Mutating a nanobody against 4-hydroxybenzoyl-CoA thioesterase

The target was 4-hydroxybenzoyl-CoA thioesterase from Bacillales.

Target sequence: MVVEYSFRVKWGNTDAAGIVFYPNFYKWMDEATHEYFTAIAFPSSTLFVEQQVGTPLLEANCQFKSPLFFEDQVTVRSVVVELHQKVFKISHTFLRNEKLIAEGFEIRAWTSFKEKPKAYPIPDQVREKMMPKETLNR

Starting nanobody, numbered sequentially along its chain: EVQLVESGGGLVQPGGSLRLSCAASDYLDSNTVMGWYRQAPGKGREFVAAINYGGITNYADSVKGRFTISRDNSKNTVYLQMNSLRAEDTAVYYCAAFDLSGGFYSYWGQGTQVTVSS

Here is the predicted structure of the unmutated complex.
Amino acid sequence: MVVEYSFRVKWGNTDAAGIVFYPNFYKWMDEATHEYFTAIAFPSSTLFVEQQVGTPLLEANCQFKSPLFFEDQVTVRSVVVELHQKVFKISHTFLRNEKLIAEGFEIRAWTSFKEKPKAYPIPDQVREKMMPKETLNR
Amino acid sequence: EVQLVESGGGLVQPGGSLRLSCAASDYLDSNTVMGWYRQAPGKGREFVAAINYGGITNYADSVKGRFTISRDNSKNTVYLQMNSLRAEDTAVYYCAAFDLSGGFYSYWGQGTQVTVSS
């Protein structure tokens, strides 16, 4: 499933050179992941309150292709590209007017916080929303 | 860094009530879930109740119908109303805040003692 998150670059996202300061891409990838979970019907705060489950970050990477400036309109396209037993990789593509600005990924674990944090298998209903099984037709 | 301060613990008879409060030192945004945990002597810390920014709540089965969690976002404070207290509720009660951003970092208070004894 592909999920889009759109925003406008704010003054506070830019540095003294007028260019977006790079940690903001990581902030936006995190926000895009929460939008992804909302879109698949598992809003992060509800998931945490009802099940004491979260998706802590294990790894993040971003490659910067073009600068962003104040008031740029940005769309982040997010899709789960790897789905393992307890861990998933979500890809984020940053676009401005269909131009590639940056691309990155996050690796996150399905983790219980009922006690000491511990990774658990991703439930089937969540897995199916992320990467539906293909049904072969004749 | 968020500092959490619990208050309202004490000694109470079985069937009695207490109200715990947890004040946060800094603003808690919509990515923060607040909760109460407890730890009895010689036991692990266990979940009691949680509430998100929008007011969605959940409770451990052992306290459902007796305990109520609430929050006042304007005061950065969360409450636990504990009714119909039992000896089994005797524990140190910890307030917790869970930041759902990035690494899911948690903040914990120092705890407040609740003792249910005749």

Every structure and effect described here came from computational prediction, and none was measured.

The first candidate carried F104K in the binder's CDR3, and predicted affinity fell sharply against the starting design, which remained the reference. The phenylalanine had rested against target F48, G54, T55, P56 and F113, whereas the lysine variant could not be placed reliably. A flexible, charged side chain probably suited this largely nonpolar patch poorly.

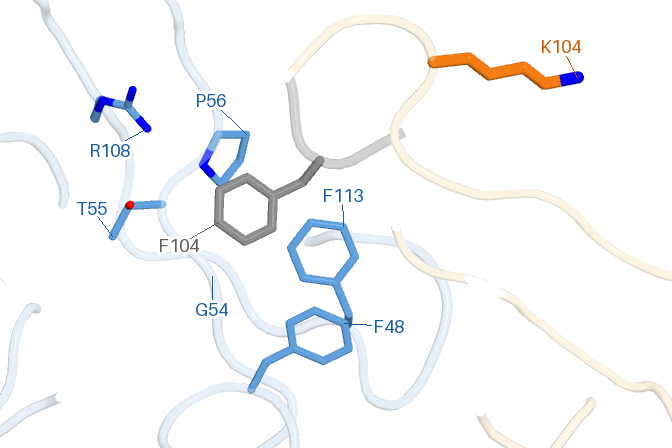
F104K overlaid on the earlier pose, with the old side chain in gray, the new one in orange and target residues, including F48, P56 and F113, in blue. Here and below, any dashes link polar atoms that lie close in one sampled model; the discussion ignores those that don't recur across predictions.

T57P, in CDR2, was predicted to be severely damaging. The threonine had only grazed target V49, yet proline left no dependable binding pose. With so little contact to lose, the likely cause was proline's restriction of the binder's backbone.

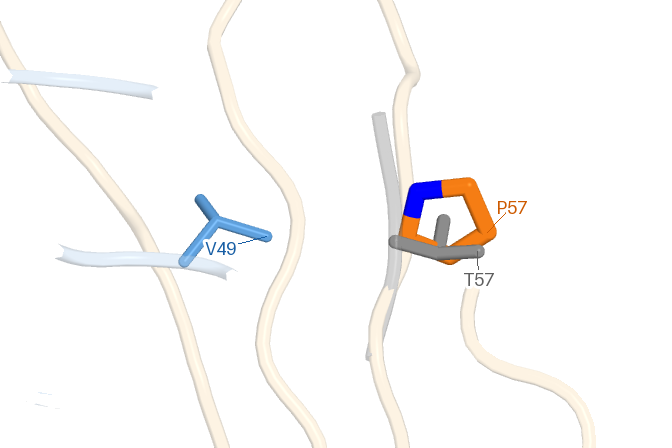
T57P beside target V49.

With A50L in CDR2, predicted affinity rose, and this candidate became the reference. Alanine had reached only target V49, while leucine also met F48 and Q52. The longer hydrophobic side chain appeared to fill spare room at the end of the target helix.

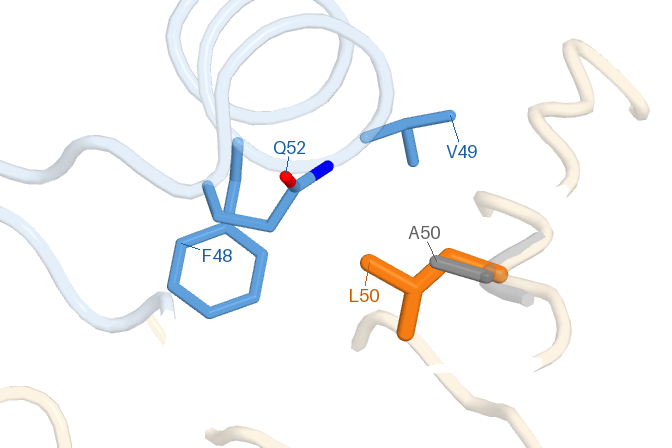
A50L with target F48, V49 and Q52.

The CDR3 mutation L100I was predicted to be tolerated, with no real gain, and was not kept. Like leucine, isoleucine lay against target S44, S45 and F48 and hydrogen-bonded through its backbone to H34. Either isomer seemed able to do the same job.

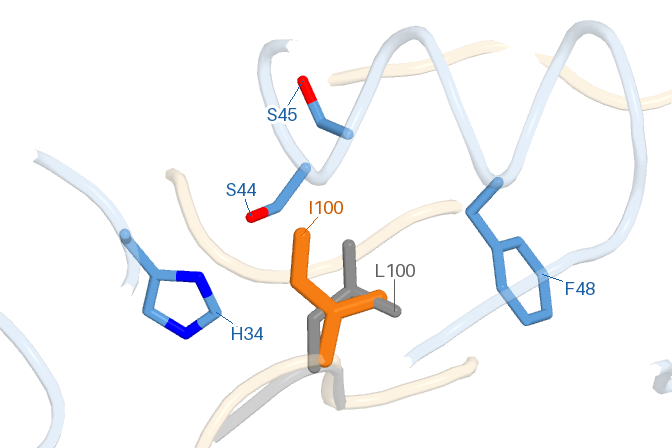
L100I with target H34, S44, S45 and F48.

N58F, in CDR2, made predicted affinity fall steeply. Asparagine had contacted target V49 and E50 and hydrogen-bonded to their backbone. Phenylalanine gave up those bonds and leaned on V49 and Q52, while binder I56 gained contact with target E50. Either the lost bonds or the ring's bulk could have been responsible.

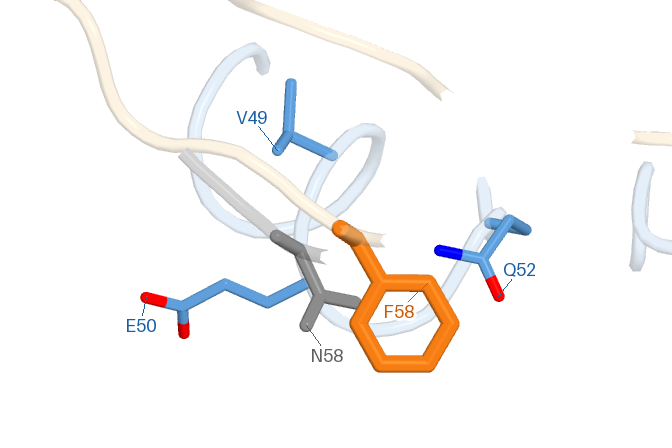
N58F near target V49, E50 and Q52.

The next candidate, F98R in CDR3, was predicted to be highly damaging. Phenylalanine had packed against target F48, and with arginine no convincing complex emerged. Placing a charge against that aromatic surface was probably costly.

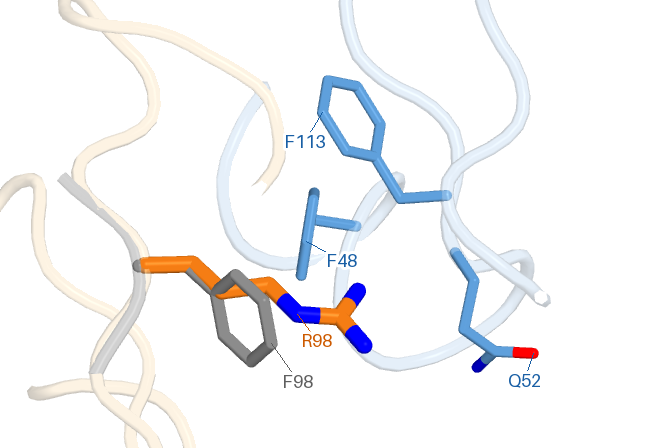
F98R overlaid on the earlier pose, with target F48, Q52 and F113.

For F104G, predicted affinity fell far below that of the reference. Glycine kept no stable contact with the target, giving up the ring's packing on F48, G54, T55, P56 and F113. Because glycine added no charge, this result and F104K together suggested that the ring itself mattered.

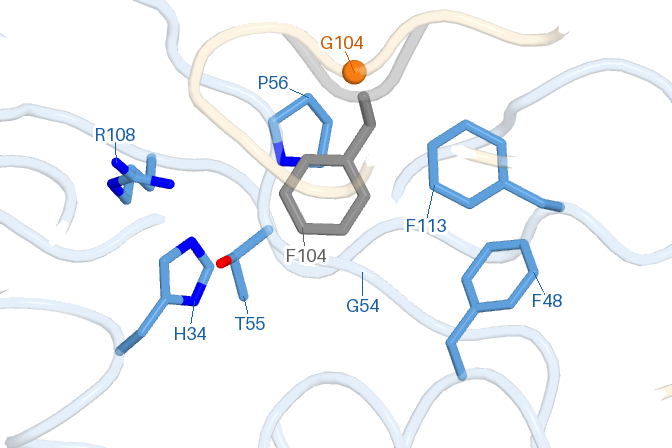
F104G amid target F48, G54, T55, P56 and F113.

G103L, in CDR3, was predicted to be advantageous and joined A50L in the reference. Glycine had merely brushed target P56 and L57, whereas leucine settled against L57. The gain plausibly came from pairing hydrophobic side chains where the binder had previously offered none.

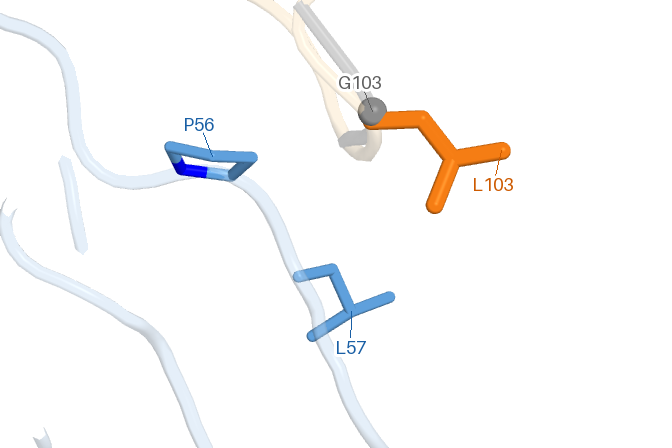
G103L beside target P56 and L57.

Predicted affinity fell with L50I, so leucine stayed at this CDR2 position. Isoleucine retained target F48 and V49 but no longer reached Q52. Branching closer to the backbone apparently fitted less well here, although the same exchange had been tolerated at binder position 100.

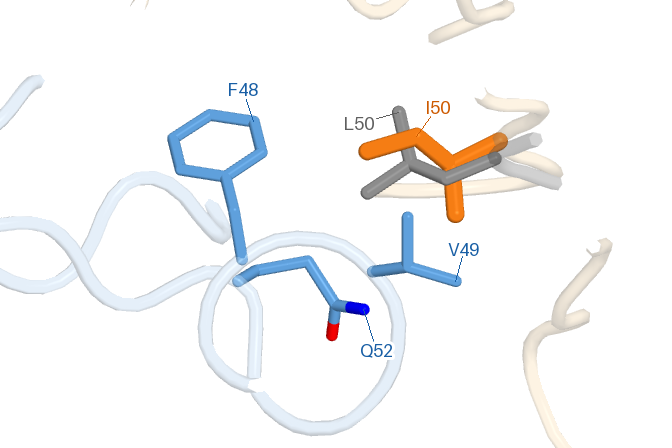
L50I with target F48, V49 and Q52.

The pair T57F+F98Y left predicted affinity essentially unchanged and was not carried forward. At binder position 57, phenylalanine skimmed target V49 just as threonine had. At position 98, the reference phenylalanine now touched target F48 and F113, and tyrosine kept only F48. Both mutations seemed acceptable, although opposing effects could have cancelled.

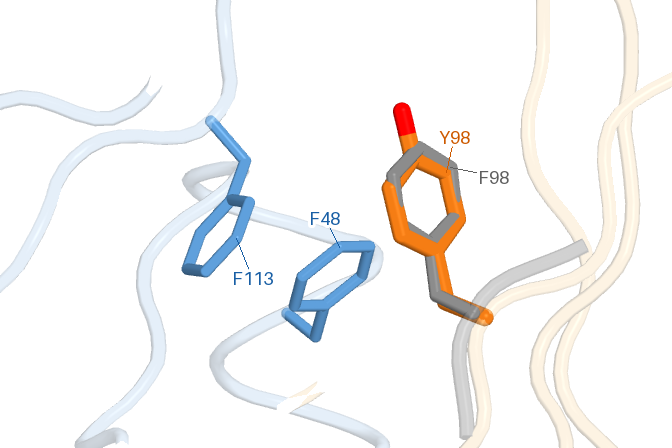
F98Y with target F48 and F113.

Together, N52P+L100P were predicted to be very damaging. In the reference, binder N52 in CDR2 hydrogen-bonded to target S45 and touched V49, while binder L100 lay against target S45 and F48 with its backbone bonded to H34. The double mutant had no trustworthy pose. Proline restricts the backbone and lacks an amide hydrogen, so it may have disturbed either loop, but the effects could not be separated.

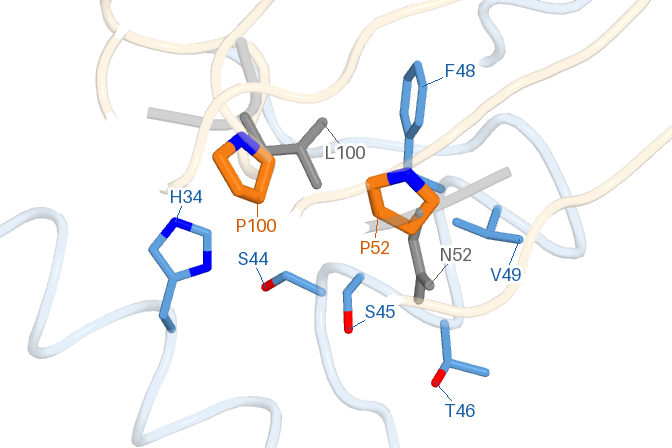
N52P+L100P near target H34, S45, F48 and V49.

N52Y+F98L brought a large fall in predicted affinity. Binder N52 had engaged target S45 and V49, and binder F98 had met target F48 and F113, but this candidate could not be positioned with confidence. Crowding by tyrosine, loss of the aromatic ring at position 98, or both might explain the fall.

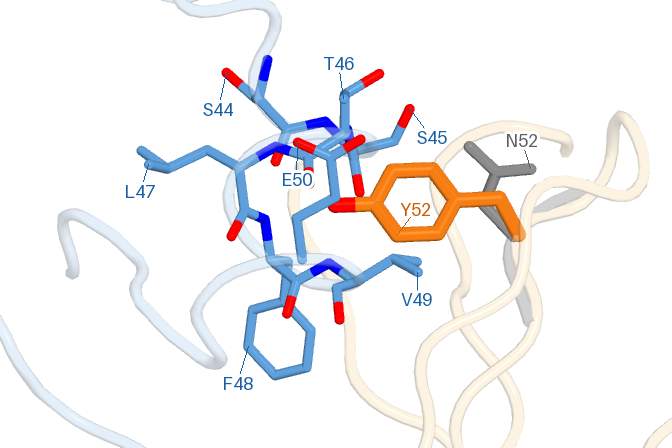
N52Y overlaid on the earlier pose, along target residues S44 to E50.

When N58G was introduced, predicted affinity rose, and the candidate became the reference. Glycine lost the asparagine's hydrogen bonds to the backbone of target V49 and E50 and made only glancing contact with V49. Elsewhere, the binder's framework residue F47 gained target K114 and binder I56 gained target E50, while binder L50 lost target Q52. Removing the side chain may have let the surfaces settle differently. The lost bonds were evidently dispensable, making bulk the likelier problem in N58F, which had also gained the I56 contact.

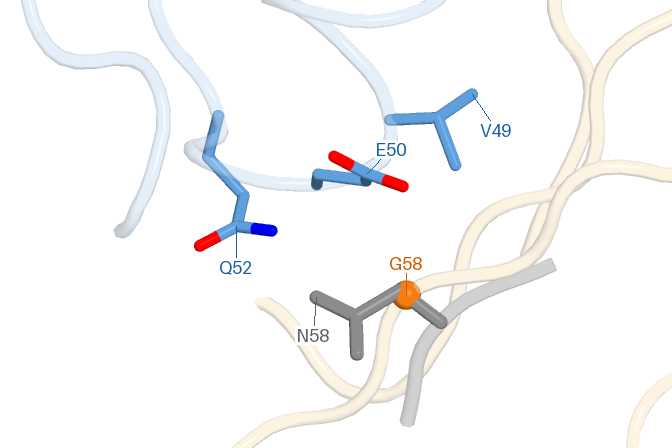
N58G near target V49, E50 and Q52.

The combination N52S+F104Y was predicted to be advantageous and was taken into the reference. Serine gave up the asparagine's hydrogen bond and packing with target S45 and scarcely reached V49. Tyrosine preserved the phenylalanine's contacts and added a hydrogen bond to the backbone of target T55. That bond offered a reasonable explanation, but neither mutation was tested alone, so the credit belonged to the pair.

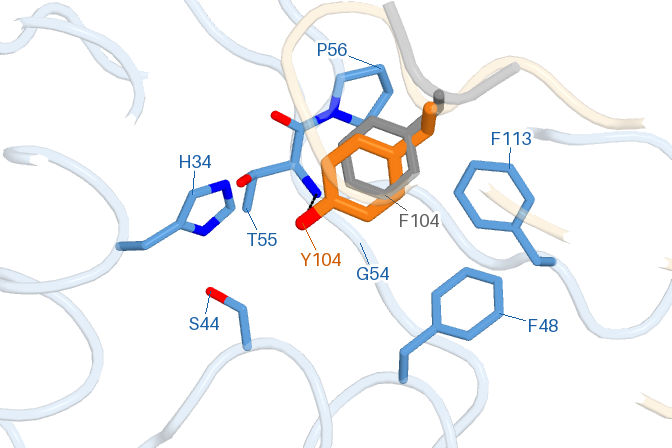
F104Y amid target F48, G54, T55, P56 and F113.

T57Y was predicted to be tolerated but brought no clear benefit, and the reference kept threonine. Both side chains made only marginal contact with target V49 and E50. This position seemed to lie at the rim of the interface, with room for a ring but little for it to grip.

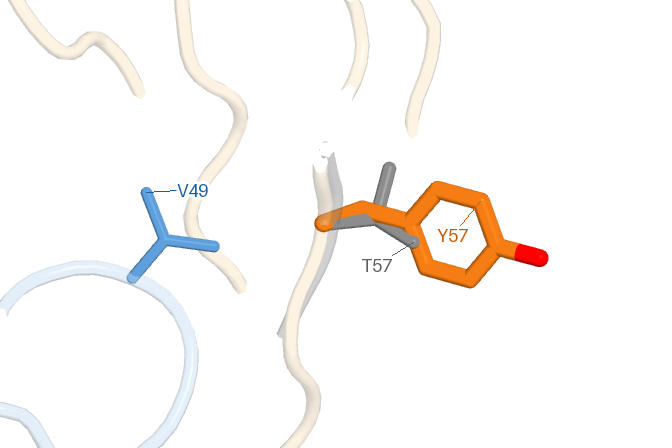
T57Y beside target V49.

The best design carried A50L+N52S+N58G+G103L+F104Y. Its predicted affinity was far above that of the starting nanobody, and its interface was modelled with confidence.

Final sequence: EVQLVESGGGLVQPGGSLRLSCAASDYLDSNTVMGWYRQAPGKGREFVALISYGGITGYADSVKGRFTISRDNSKNTVYLQMNSLRAEDTAVYYCAAFDLSGLYYSYWGQGTQVTVSS

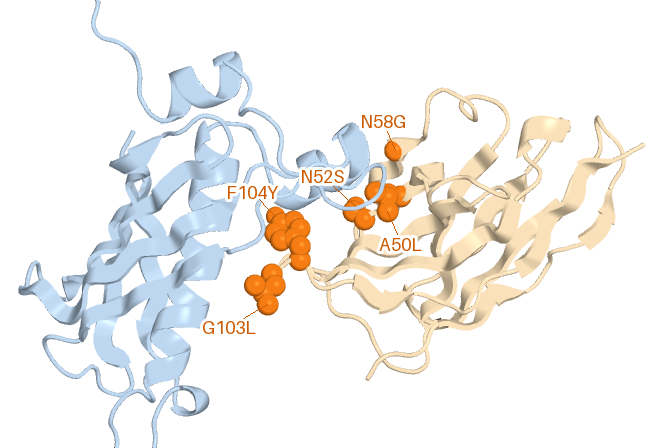
The whole final complex, with the target in pale blue, the binder in pale orange and the side chains that differ from the start as orange spheres.

Overall, the predictions favored a binder that covered target F48, V49, P56, L57 and F113 with hydrophobic and aromatic side chains. On the binder, this meant aromatic rings at positions 98 and 104, leucine at 50 and 103, and leucine or isoleucine at 100, supported by V33. Glycine was preferred at 58, and serine at 52 was favored in combination with tyrosine at 104. Hydrogen bonds involving backbone atoms surrounded this packing, linking binder Y37 to target F113, binder F47 to target K114, binder L100 to target H34, binder G102 to target D30 and L57, and binder Y104 to target T55.

The predictions disfavored positive charge at binder positions 98 and 104, removal of the ring at 104, a bulky ring at 58, isoleucine in place of leucine at 50, and proline at 57. They also argued against N52P+L100P and N52Y+F98L, though only as pairs.